Interviewer: The C-terminal domain of HVO-2833, a haloarchaeal protein, offers a binder a greasy helical patch (L5, L9, I16, L28, L29) edged by polar and charged groups such as H12, D17, K46, Y84 and R85. How does one small protein satisfy both? These are the sequences we start from.
Target, HVO-2833 C-terminal domain: MSELLPATLCCHTLVIDSEARTQSYCLLLLGHVDVDRDELHDQAVKYDIDTLVEDPLTYLDTSGEQRTSRLPEWKDFQELAEDYRVTA
Starting binder, 94 residues: MSIEELARLARRENGDPEVERAYRRLREAERRYERNPSVESLVEFAEAALDLREVIRSNKGFSSRVYRLLGRRMKDVAARLIEAMEEMLRALRA

The two are predicted to dock like this:
């Protein structure tokens, strides 16, 4: 199983559909899989969606302190992650 | 899957070699995905779909129906990608 595929999956999806629900799925995946961030960045540049990828990474790195309006409040993200049982 | 029908419509409306190339790439990627469903084959299919999207968007020679359907069919592709992400998340619970 390649760790590159989660990065590619997120980028392909966000290029097509950058709505809040889609970003939530990408947040869950990026927050719970050891994604190659250099590959994620390269894919994002390829499709010209750098900010669509950088904003979720900054959000995760700051535990929701830095978020755009399309990203959930941290407690709402934690509840979503709990529903998928990925945070423990 | 229905993105293949859009590709056929686009090919019928416009004989541009880039449209024909994008159609053939998409059809082959879809066949591989149907024979051997995996995240890897899905990503190859999605890449072919994105290539078709770019070929159509860079060209003004299509009917408005083609441009409208492109949006809808690309959302169908995104839905399948989201399902794959959900499957990956469920596997992490193990």
């Amino acid at each position: 199983m390649s760790e590159l595929l989660p990065a590619t999956l997120c980028c392909h999806t966000l290029v097509i559909d950058s709505e809040a629900r889609t970003q939530s799925y990408c947040l869950l995946l990026l927050g719970h899989v050891d994604v190659d961030r250099d590959e994620l960045h390269d894919q994002a540049v390829k499709y010209d969606i750098d900010t669509l990828v950088e904003d979720p990474l900054t959000y995760l790195d700051t535990s929701g302190e830095q978020r755009t309006s399309r990203l959930p409040e941290w407690k709402d993200f934690q509840e979503l992650a709990e529903d998928y049982r990925v945070t423990a | 899957m229905s993105i293949e029908e859009l590709a056929r419509l686009a090919r019928r409306e416009n004989g541009d070699p880039e449209v024909e190339r994008a159609y053939r790439r998409l059809r082959e990627a879809e066949r591989r995905y149907e024979r051997n469903p995996s995240v890897e084959s899905l990503v190859e299919f999605a890449e072919a779909a994105l290539d078709l999207r770019e070929v159509i968007r860079s060209n003004k020679g299509f009917s408005s129906r083609v441009y409208r359907l492109l949006g809808r069919r690309m959302k169908d592709v995104a839905a399948r990608l989201i399902e794959a992400m959900e499957e990956m998340l469920r596997a992490l619970r193990a």

Designer: The binder lays two helices, its third and fourth, across that patch. Oily side chains have to fill the middle while polar ones meet the edge. Keep in mind that when we speak of binding here, we mean a computer's prediction: shapes and outcomes alike are calculated, not measured.

Interviewer: Start on helix 3 with A46→D/E47→N. Binder A46 rests on the target's H12, and binder E47 forms a salt bridge with the target's K46. Might this variant be expected to bind more poorly?

Designer: Yes, much poorer binding is expected. The model finds no trustworthy arrangement for the complex, so there are no new contacts to read. One likely factor is that N47 has no charge to pair with the target's K46, though D46 may share the blame.

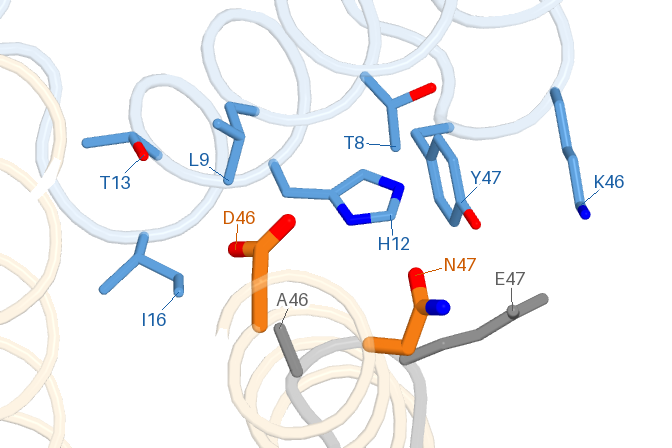
A46→D/E47→N, with the old side chains in gray, the new ones in orange and target residues including H12, K46 and Y47 in blue. Throughout, dashed lines are the polar contacts of just the one model drawn; some don't hold up in repeat predictions, and the text doesn't count them.

Interviewer: Now helix 4, with M88→Y/L89→Y. M88 covers the target's P6, L9 and L29, while L89 covers L28, L29 and Y84. Is this a gain-of-affinity substitution?

Designer: No, it is predicted to reduce affinity. Y88 shifts to M1, L29 and V33, and Y89 keeps L28 and Y84 but loses L29. Nearby, A84 lets go of L9 and M85 of Y25, despite a new salt bridge from K75 to D17. Bulky side chains with polar tips probably suit this oily surface less well.

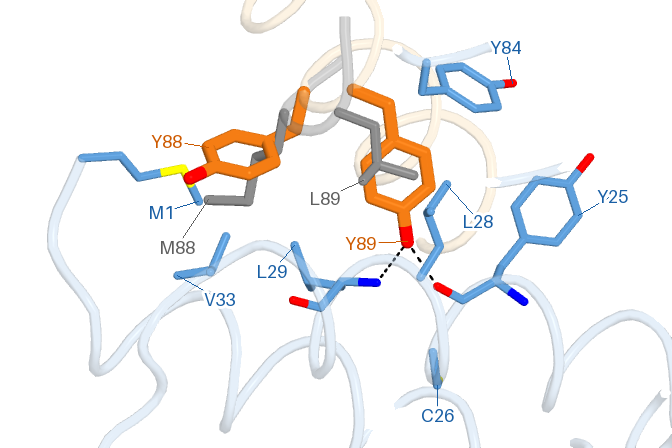
M88→Y/L89→Y beside target residues M1, L28, L29, V33 and Y84.

Interviewer: Consider M74→W/L89→K. M74 only grazes the target's I16, and L89 has the contacts you just described. Does the pair raise, lower, or preserve binding?

Designer: It lowers it, by a wide margin in the prediction. No reliable complex emerges. The lysine is a reasonable suspect, since it would put a charge where leucine met L28 and L29, but W74 changes at the same time.

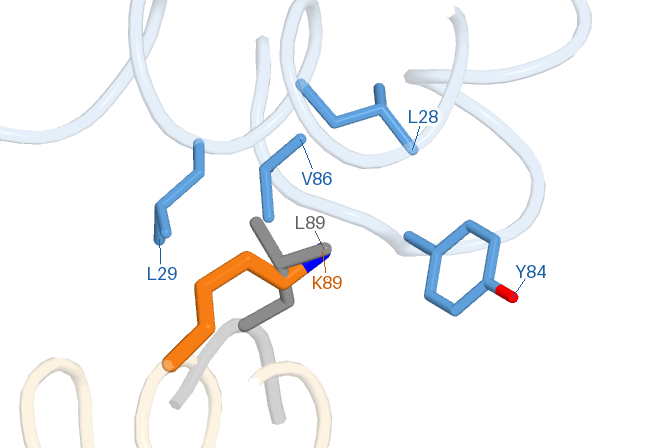
L89→K, laid onto the earlier design's pose, near target residues L28, L29, Y84 and V86.

Interviewer: Next is I82→N/M85→R/L92→I. I82 touches the target's T13 and Y25. M85 reaches L9, C10, T13, Y25, C26 and L29. L92 sits on H32 and V33. Might this variant be expected to bind more poorly?

Designer: Yes, far more poorly, according to the model, which again can't place the binder with confidence. N82 and R85 bring polarity and charge to a largely nonpolar area, which probably costs more than the mild L92→I swap. The design doesn't separate the three.

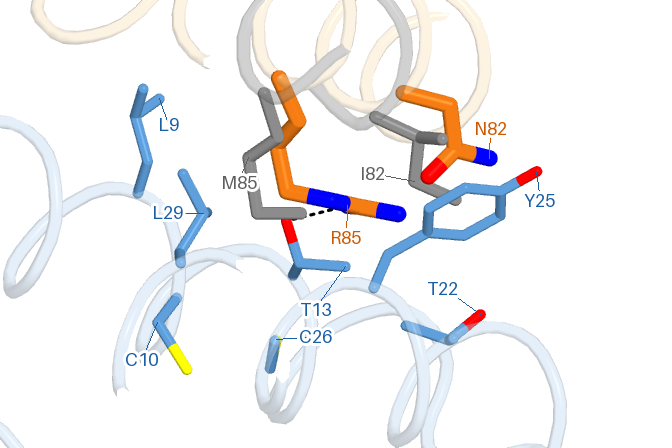
I82→N and M85→R facing target residues L9, C10, T13, Y25, C26 and L29.

Interviewer: And L50→D/M74→I/A78→D? L50 nestles against the target's H12, V15, I16 and Y47, M74 grazes I16, and A78 rests on I16. Is this a gain-of-affinity substitution?

Designer: No, affinity is predicted to fall sharply, and the modelled complex is too uncertain to interpret. Two new acids would lie near I16, an oily residue that can't repay the cost of stripping water from a charge. That is an inference about the pair, not about either one.

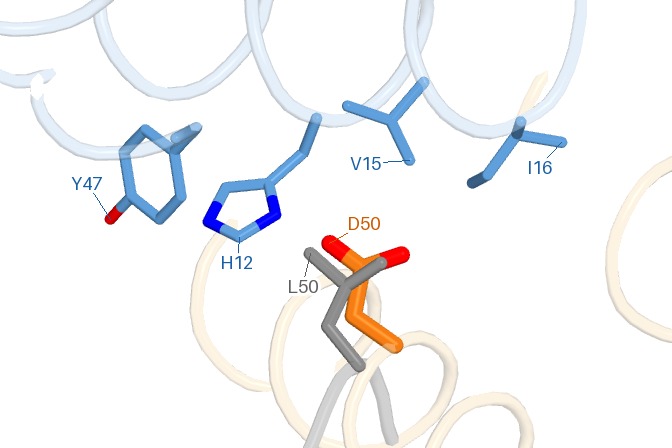
L50→D near target residues H12, V15, I16 and Y47.

Interviewer: Consider V39→L/V77→D/L92→G. V39 packs against the target's L5 and L9, V77 against I16, and L92 against H32 and V33. Does this raise, lower, or preserve binding?

Designer: It lowers it greatly, by prediction, and no dependable set of contacts replaces the old one. D77 would set a charge by I16, and G92 has no side chain to cover V33. Either could matter; V39→L looks gentler on paper, but it isn't tested alone.

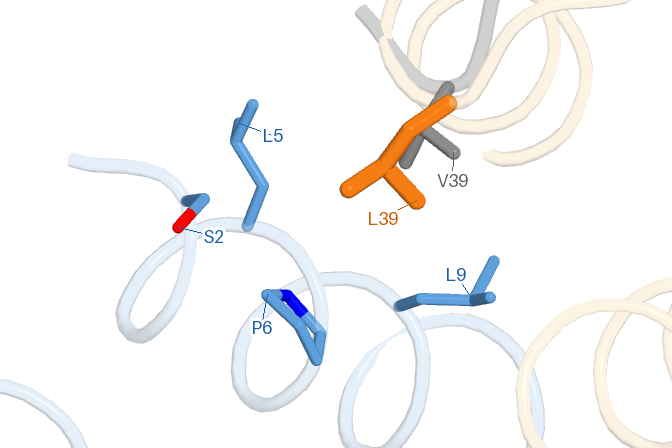
V39→L near target residues S2, L5, P6 and L9.

Interviewer: Now A46→S/A78→F/E83→N. A46 rests on the target's H12, A78 on I16, and E83 has no steady contact. Might this variant be expected to bind more poorly?

Designer: No; it is expected to bind better, and it becomes the reference. S46 still lies against H12 and adds a hydrogen bond to it. F78 spreads over T13, I16, D17 and T22. R53 also gains a hydrogen bond to the backbone of V15, while V77 loses I16. The larger aromatic surface at 78 probably helps, but the credit belongs to the set. N83 still touches nothing steadily.

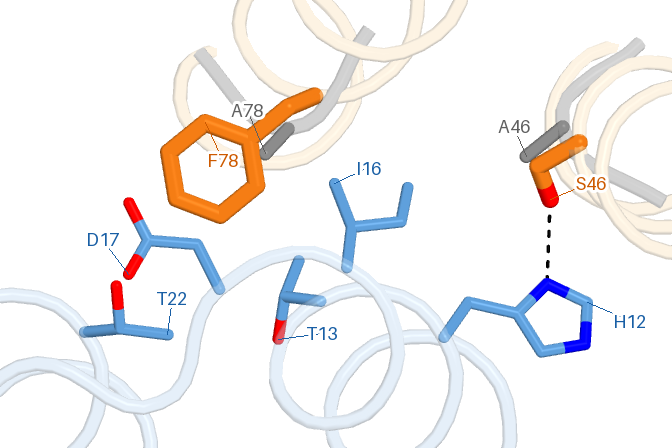
A46→S and A78→F with target residues H12, T13, I16, D17 and T22.

Interviewer: So S46, F78 and N83 carry forward. On that reference, take L50→K/L89→M. L50 still holds the target's H12, V15, I16 and Y47, and L89 still holds L28, L29 and Y84. Is this a gain-of-affinity substitution?

Designer: No, it is predicted to reduce affinity severely, with no believable pose. K50 would carry a charge in among V15 and I16, which is the likelier problem, since methionine is as oily as leucine.

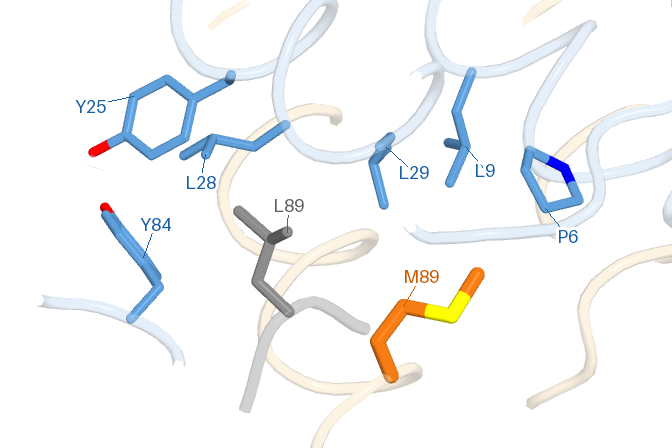
L89→M, laid onto the earlier design's pose, near target residues L9, Y25, L28, L29 and Y84.

Interviewer: Then a milder change at 50: L50→I/R53→H/L89→I. R53 is the residue bonded to the backbone of the target's V15. Does this raise, lower, or preserve binding?

Designer: It lowers it, and the predicted drop is large. I50 keeps H12, V15 and I16 but loses Y47. H53 has no steady contact, so that hydrogen bond is gone. I89 keeps its partners and adds Y25. The shorter histidine may simply not reach, yet these contacts don't fully explain so big a fall.

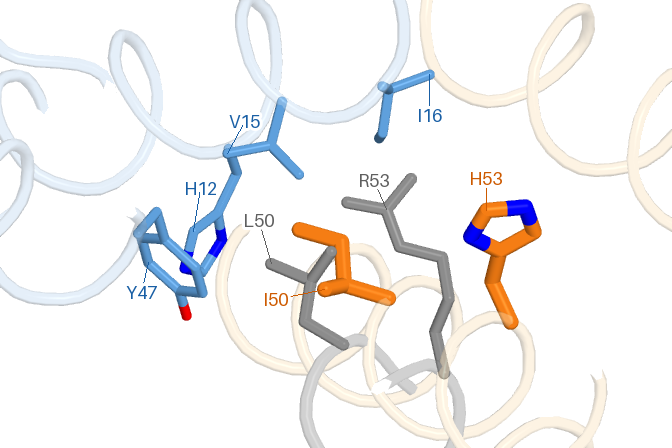
L50→I and R53→H beside target residues H12, V15, I16 and Y47.

Interviewer: What about E40→P/V43→P/L81→A? E40 grazes the target's L5, V43 packs on L5, T8 and L9, and L81 on H12 and T13. Might this variant be expected to bind more poorly?

Designer: Yes, poorer binding is expected. P43 keeps only L5, and A81 merely brushes L9 and T13. V39 and A84 also lose L9. Proline tends to disrupt helices, and both prolines fall in helix 3, so a disturbed helix is a fair guess alongside the trimmed side chain at 81.

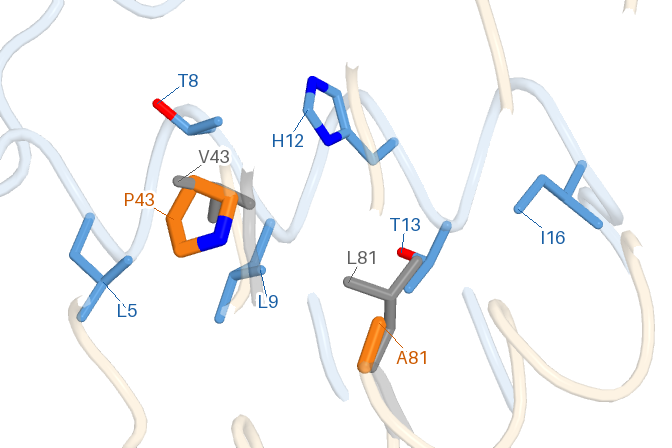
V43→P and L81→A near target residues L5, T8, L9, H12 and T13.

Interviewer: Next, S46→Q/M85→F/M88→L. S46 bonds to the target's H12, M85 spans L9 through L29, and M88 covers P6, L9 and L29. Is this a gain-of-affinity substitution?

Designer: No, affinity is predicted to drop. Q46 actually gains hydrogen bonds, to T13 and the backbone of L9, and keeps the one to H12. F85 loses only C10. But L88 barely reaches L9, E47 loses its salt bridge with K46, and L50 loses V15 and Y47. Perhaps the larger glutamine crowds helix 3; the design can't confirm it.

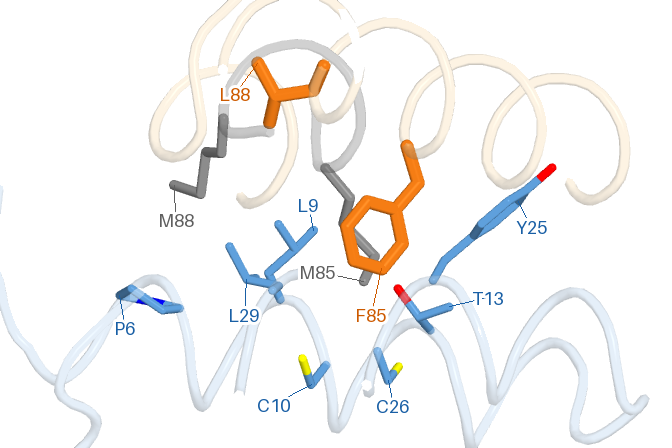
M85→F and M88→L near target residues P6, L9, T13, Y25, C26 and L29.

Interviewer: Consider E40→I/E47→W/M88→Y. E40 grazes the target's L5, E47 pairs with K46, and M88 has its usual three partners. Does this raise, lower, or preserve binding?

Designer: It lowers it, far below the reference in the prediction. W47 packs on H12 instead, Y88 finds no steady partner, and I40 still only grazes L5. An uncharged tryptophan can't replace the salt bridge, which is probably part of the loss.

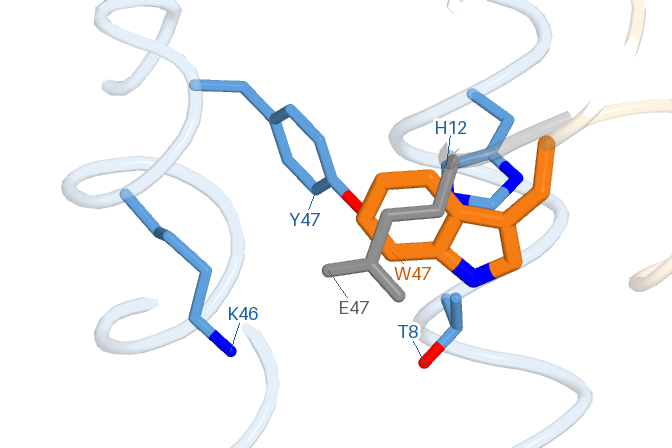
E47→W with target residues T8, H12, K46 and Y47.

Interviewer: Back to 50, with L50→Y/E86→R. L50 has its four partners, and E86 both bonds to and packs on the target's Y25. Might this variant be expected to bind more poorly?

Designer: Yes, much more poorly, as modelled. Y50 holds H12, V15 and Y47 but drops I16. R86 still packs on Y25 without the hydrogen bond, and E47 loses its salt bridge with K46. Tyrosine's extra bulk may push neighbors out of place.

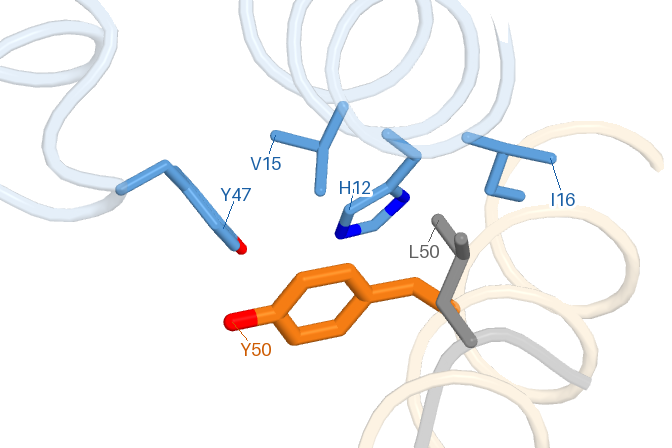
L50→Y, with the old binder laid onto the new pose, near target residues H12, V15, I16 and Y47.

Interviewer: A smaller pair: E47→H/A94→G. E47 pairs with the target's K46, and A94 touches nothing steadily. Is this a gain-of-affinity substitution?

Designer: No, it is predicted to reduce affinity. H47 makes hydrogen bonds to K46 and Y47, and G94 remains without contact. As 94 is idle before and after, position 47 is the likelier cause: histidine lacks glutamate's negative charge to set against the lysine.

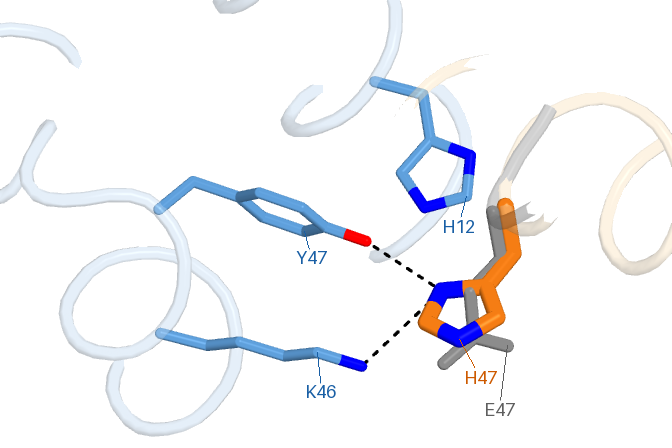
E47→H with target residues H12, K46 and Y47.

Interviewer: Consider L81→Y/L92→T. L81 packs on the target's H12 and T13, and L92 on H32 and V33. Does this raise, lower, or preserve binding?

Designer: It lowers it substantially, by prediction. Y81 looks busy, packing on L9, T13 and I16 and bonding to T13, but T92 has no steady contact. Elsewhere, E47 loses K46 and R53 loses the backbone of V15. Fitting the larger tyrosine may cost those polar contacts.

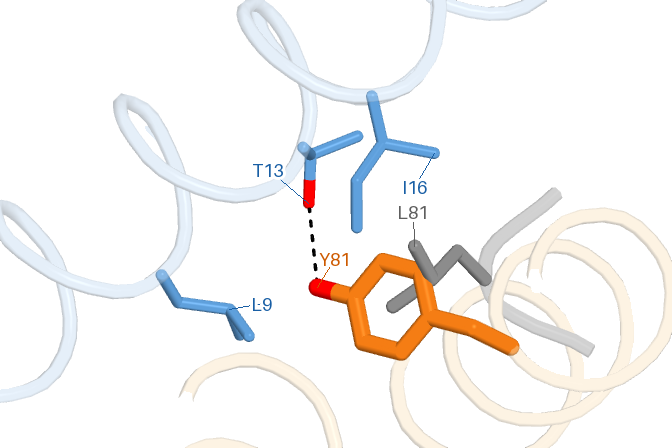
L81→Y, with the old binder laid onto the new pose, near target residues L9, T13 and I16.

Interviewer: Now F78→A/I82→F/L89→F. F78 covers the target's T13, I16, D17 and T22, I82 touches Y25, and L89 holds L28, L29 and Y84. Might this variant be expected to bind more poorly?

Designer: Yes, poorer binding is expected. A78 keeps only I16. F82 adds R21 to Y25, F89 adds Y25 to its partners, and E86 loses its hydrogen bond to Y25. The small alanine gives up surface that the added aromatics apparently don't repay.

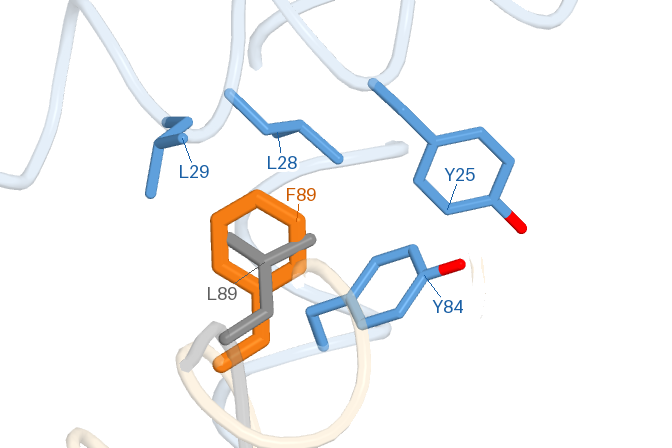
L89→F with target residues Y25, L28, L29 and Y84.

Interviewer: And E86→D/R93→G? E86 bonds to the target's Y25, and R93 packs on Y84 and R85. Is this a gain-of-affinity substitution?

Designer: Yes, affinity is predicted to improve, and this becomes the reference. D86 turns from Y25 to Y84, bonding to it and packing there. G93 only brushes Y84, R85 and V86, R90 now packs on Y84, and A84 loses L9. Removing R93 may ease repulsion with the target's like-charged R85, but the pair shares the credit.

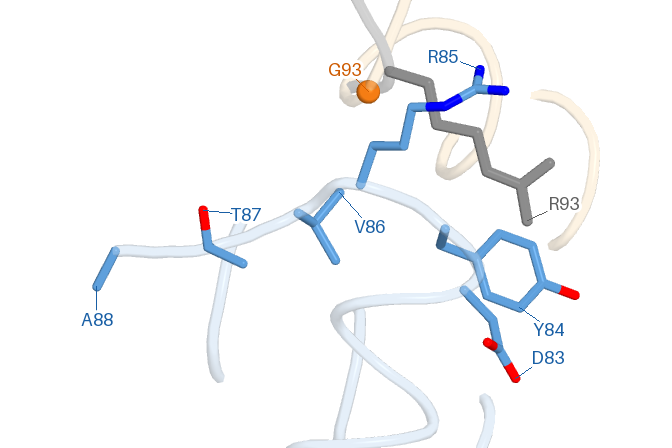
R93→G near target residues Y84, R85 and V86.

Interviewer: So where does that leave us?

Designer: With the best design by prediction, which carries A46→S, A78→F, E83→N, E86→D and R93→G.
Final binder: MSIEELARLARRENGDPEVERAYRRLREAERRYERNPSVESLVEFSEAALDLREVIRSNKGFSSRVYRLLGRRMKDVFARLINAMDEMLRALGA

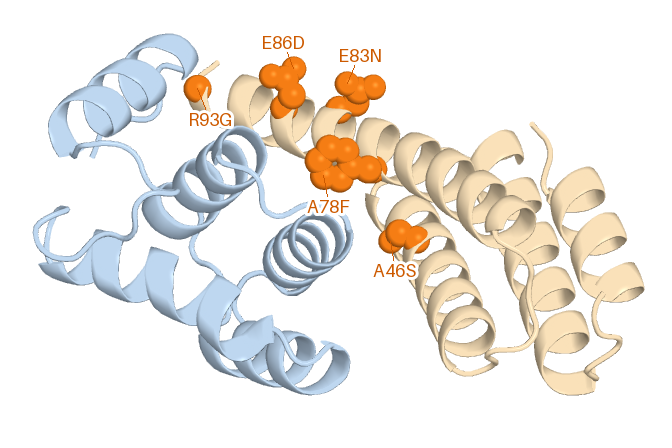
The whole final complex, target in pale blue and binder in pale orange, with the side chains changed from the start as orange spheres.

Interviewer: What does this target want from a binder?

Designer: The predictions favor an oily core: V39, V43, L50, F78, L81, I82, M85, M88 and L89 against the target's helical patch. L50 looks least forgiving. Aspartate, lysine, isoleucine and tyrosine there all sit in designs that fall far, though always with other mutations. At 89, every replacement, oily or not, also appears in a losing design, so leucine is the safe choice. At 88, tyrosine and leucine both lose methionine's set of contacts.

Around that core, the predictions favor a few exact polar partners. Keep glutamate at 47 for the target's K46; asparagine, tryptophan and histidine all accompany losses. Keep R53 for the backbone of V15, a small serine at 46 for H12, and an acid at 86, where aspartate meets Y84. Near R85, glycine at 93 does well in company.

What to avoid: charges aimed at the oily patch, prolines within helix 3, and trust in contact counts alone, since Y81 and F89 gain partners in designs that lose. Most mutations arrive in groups, so these are leanings to test one at a time, and whether any of these designs truly binds remains unknown.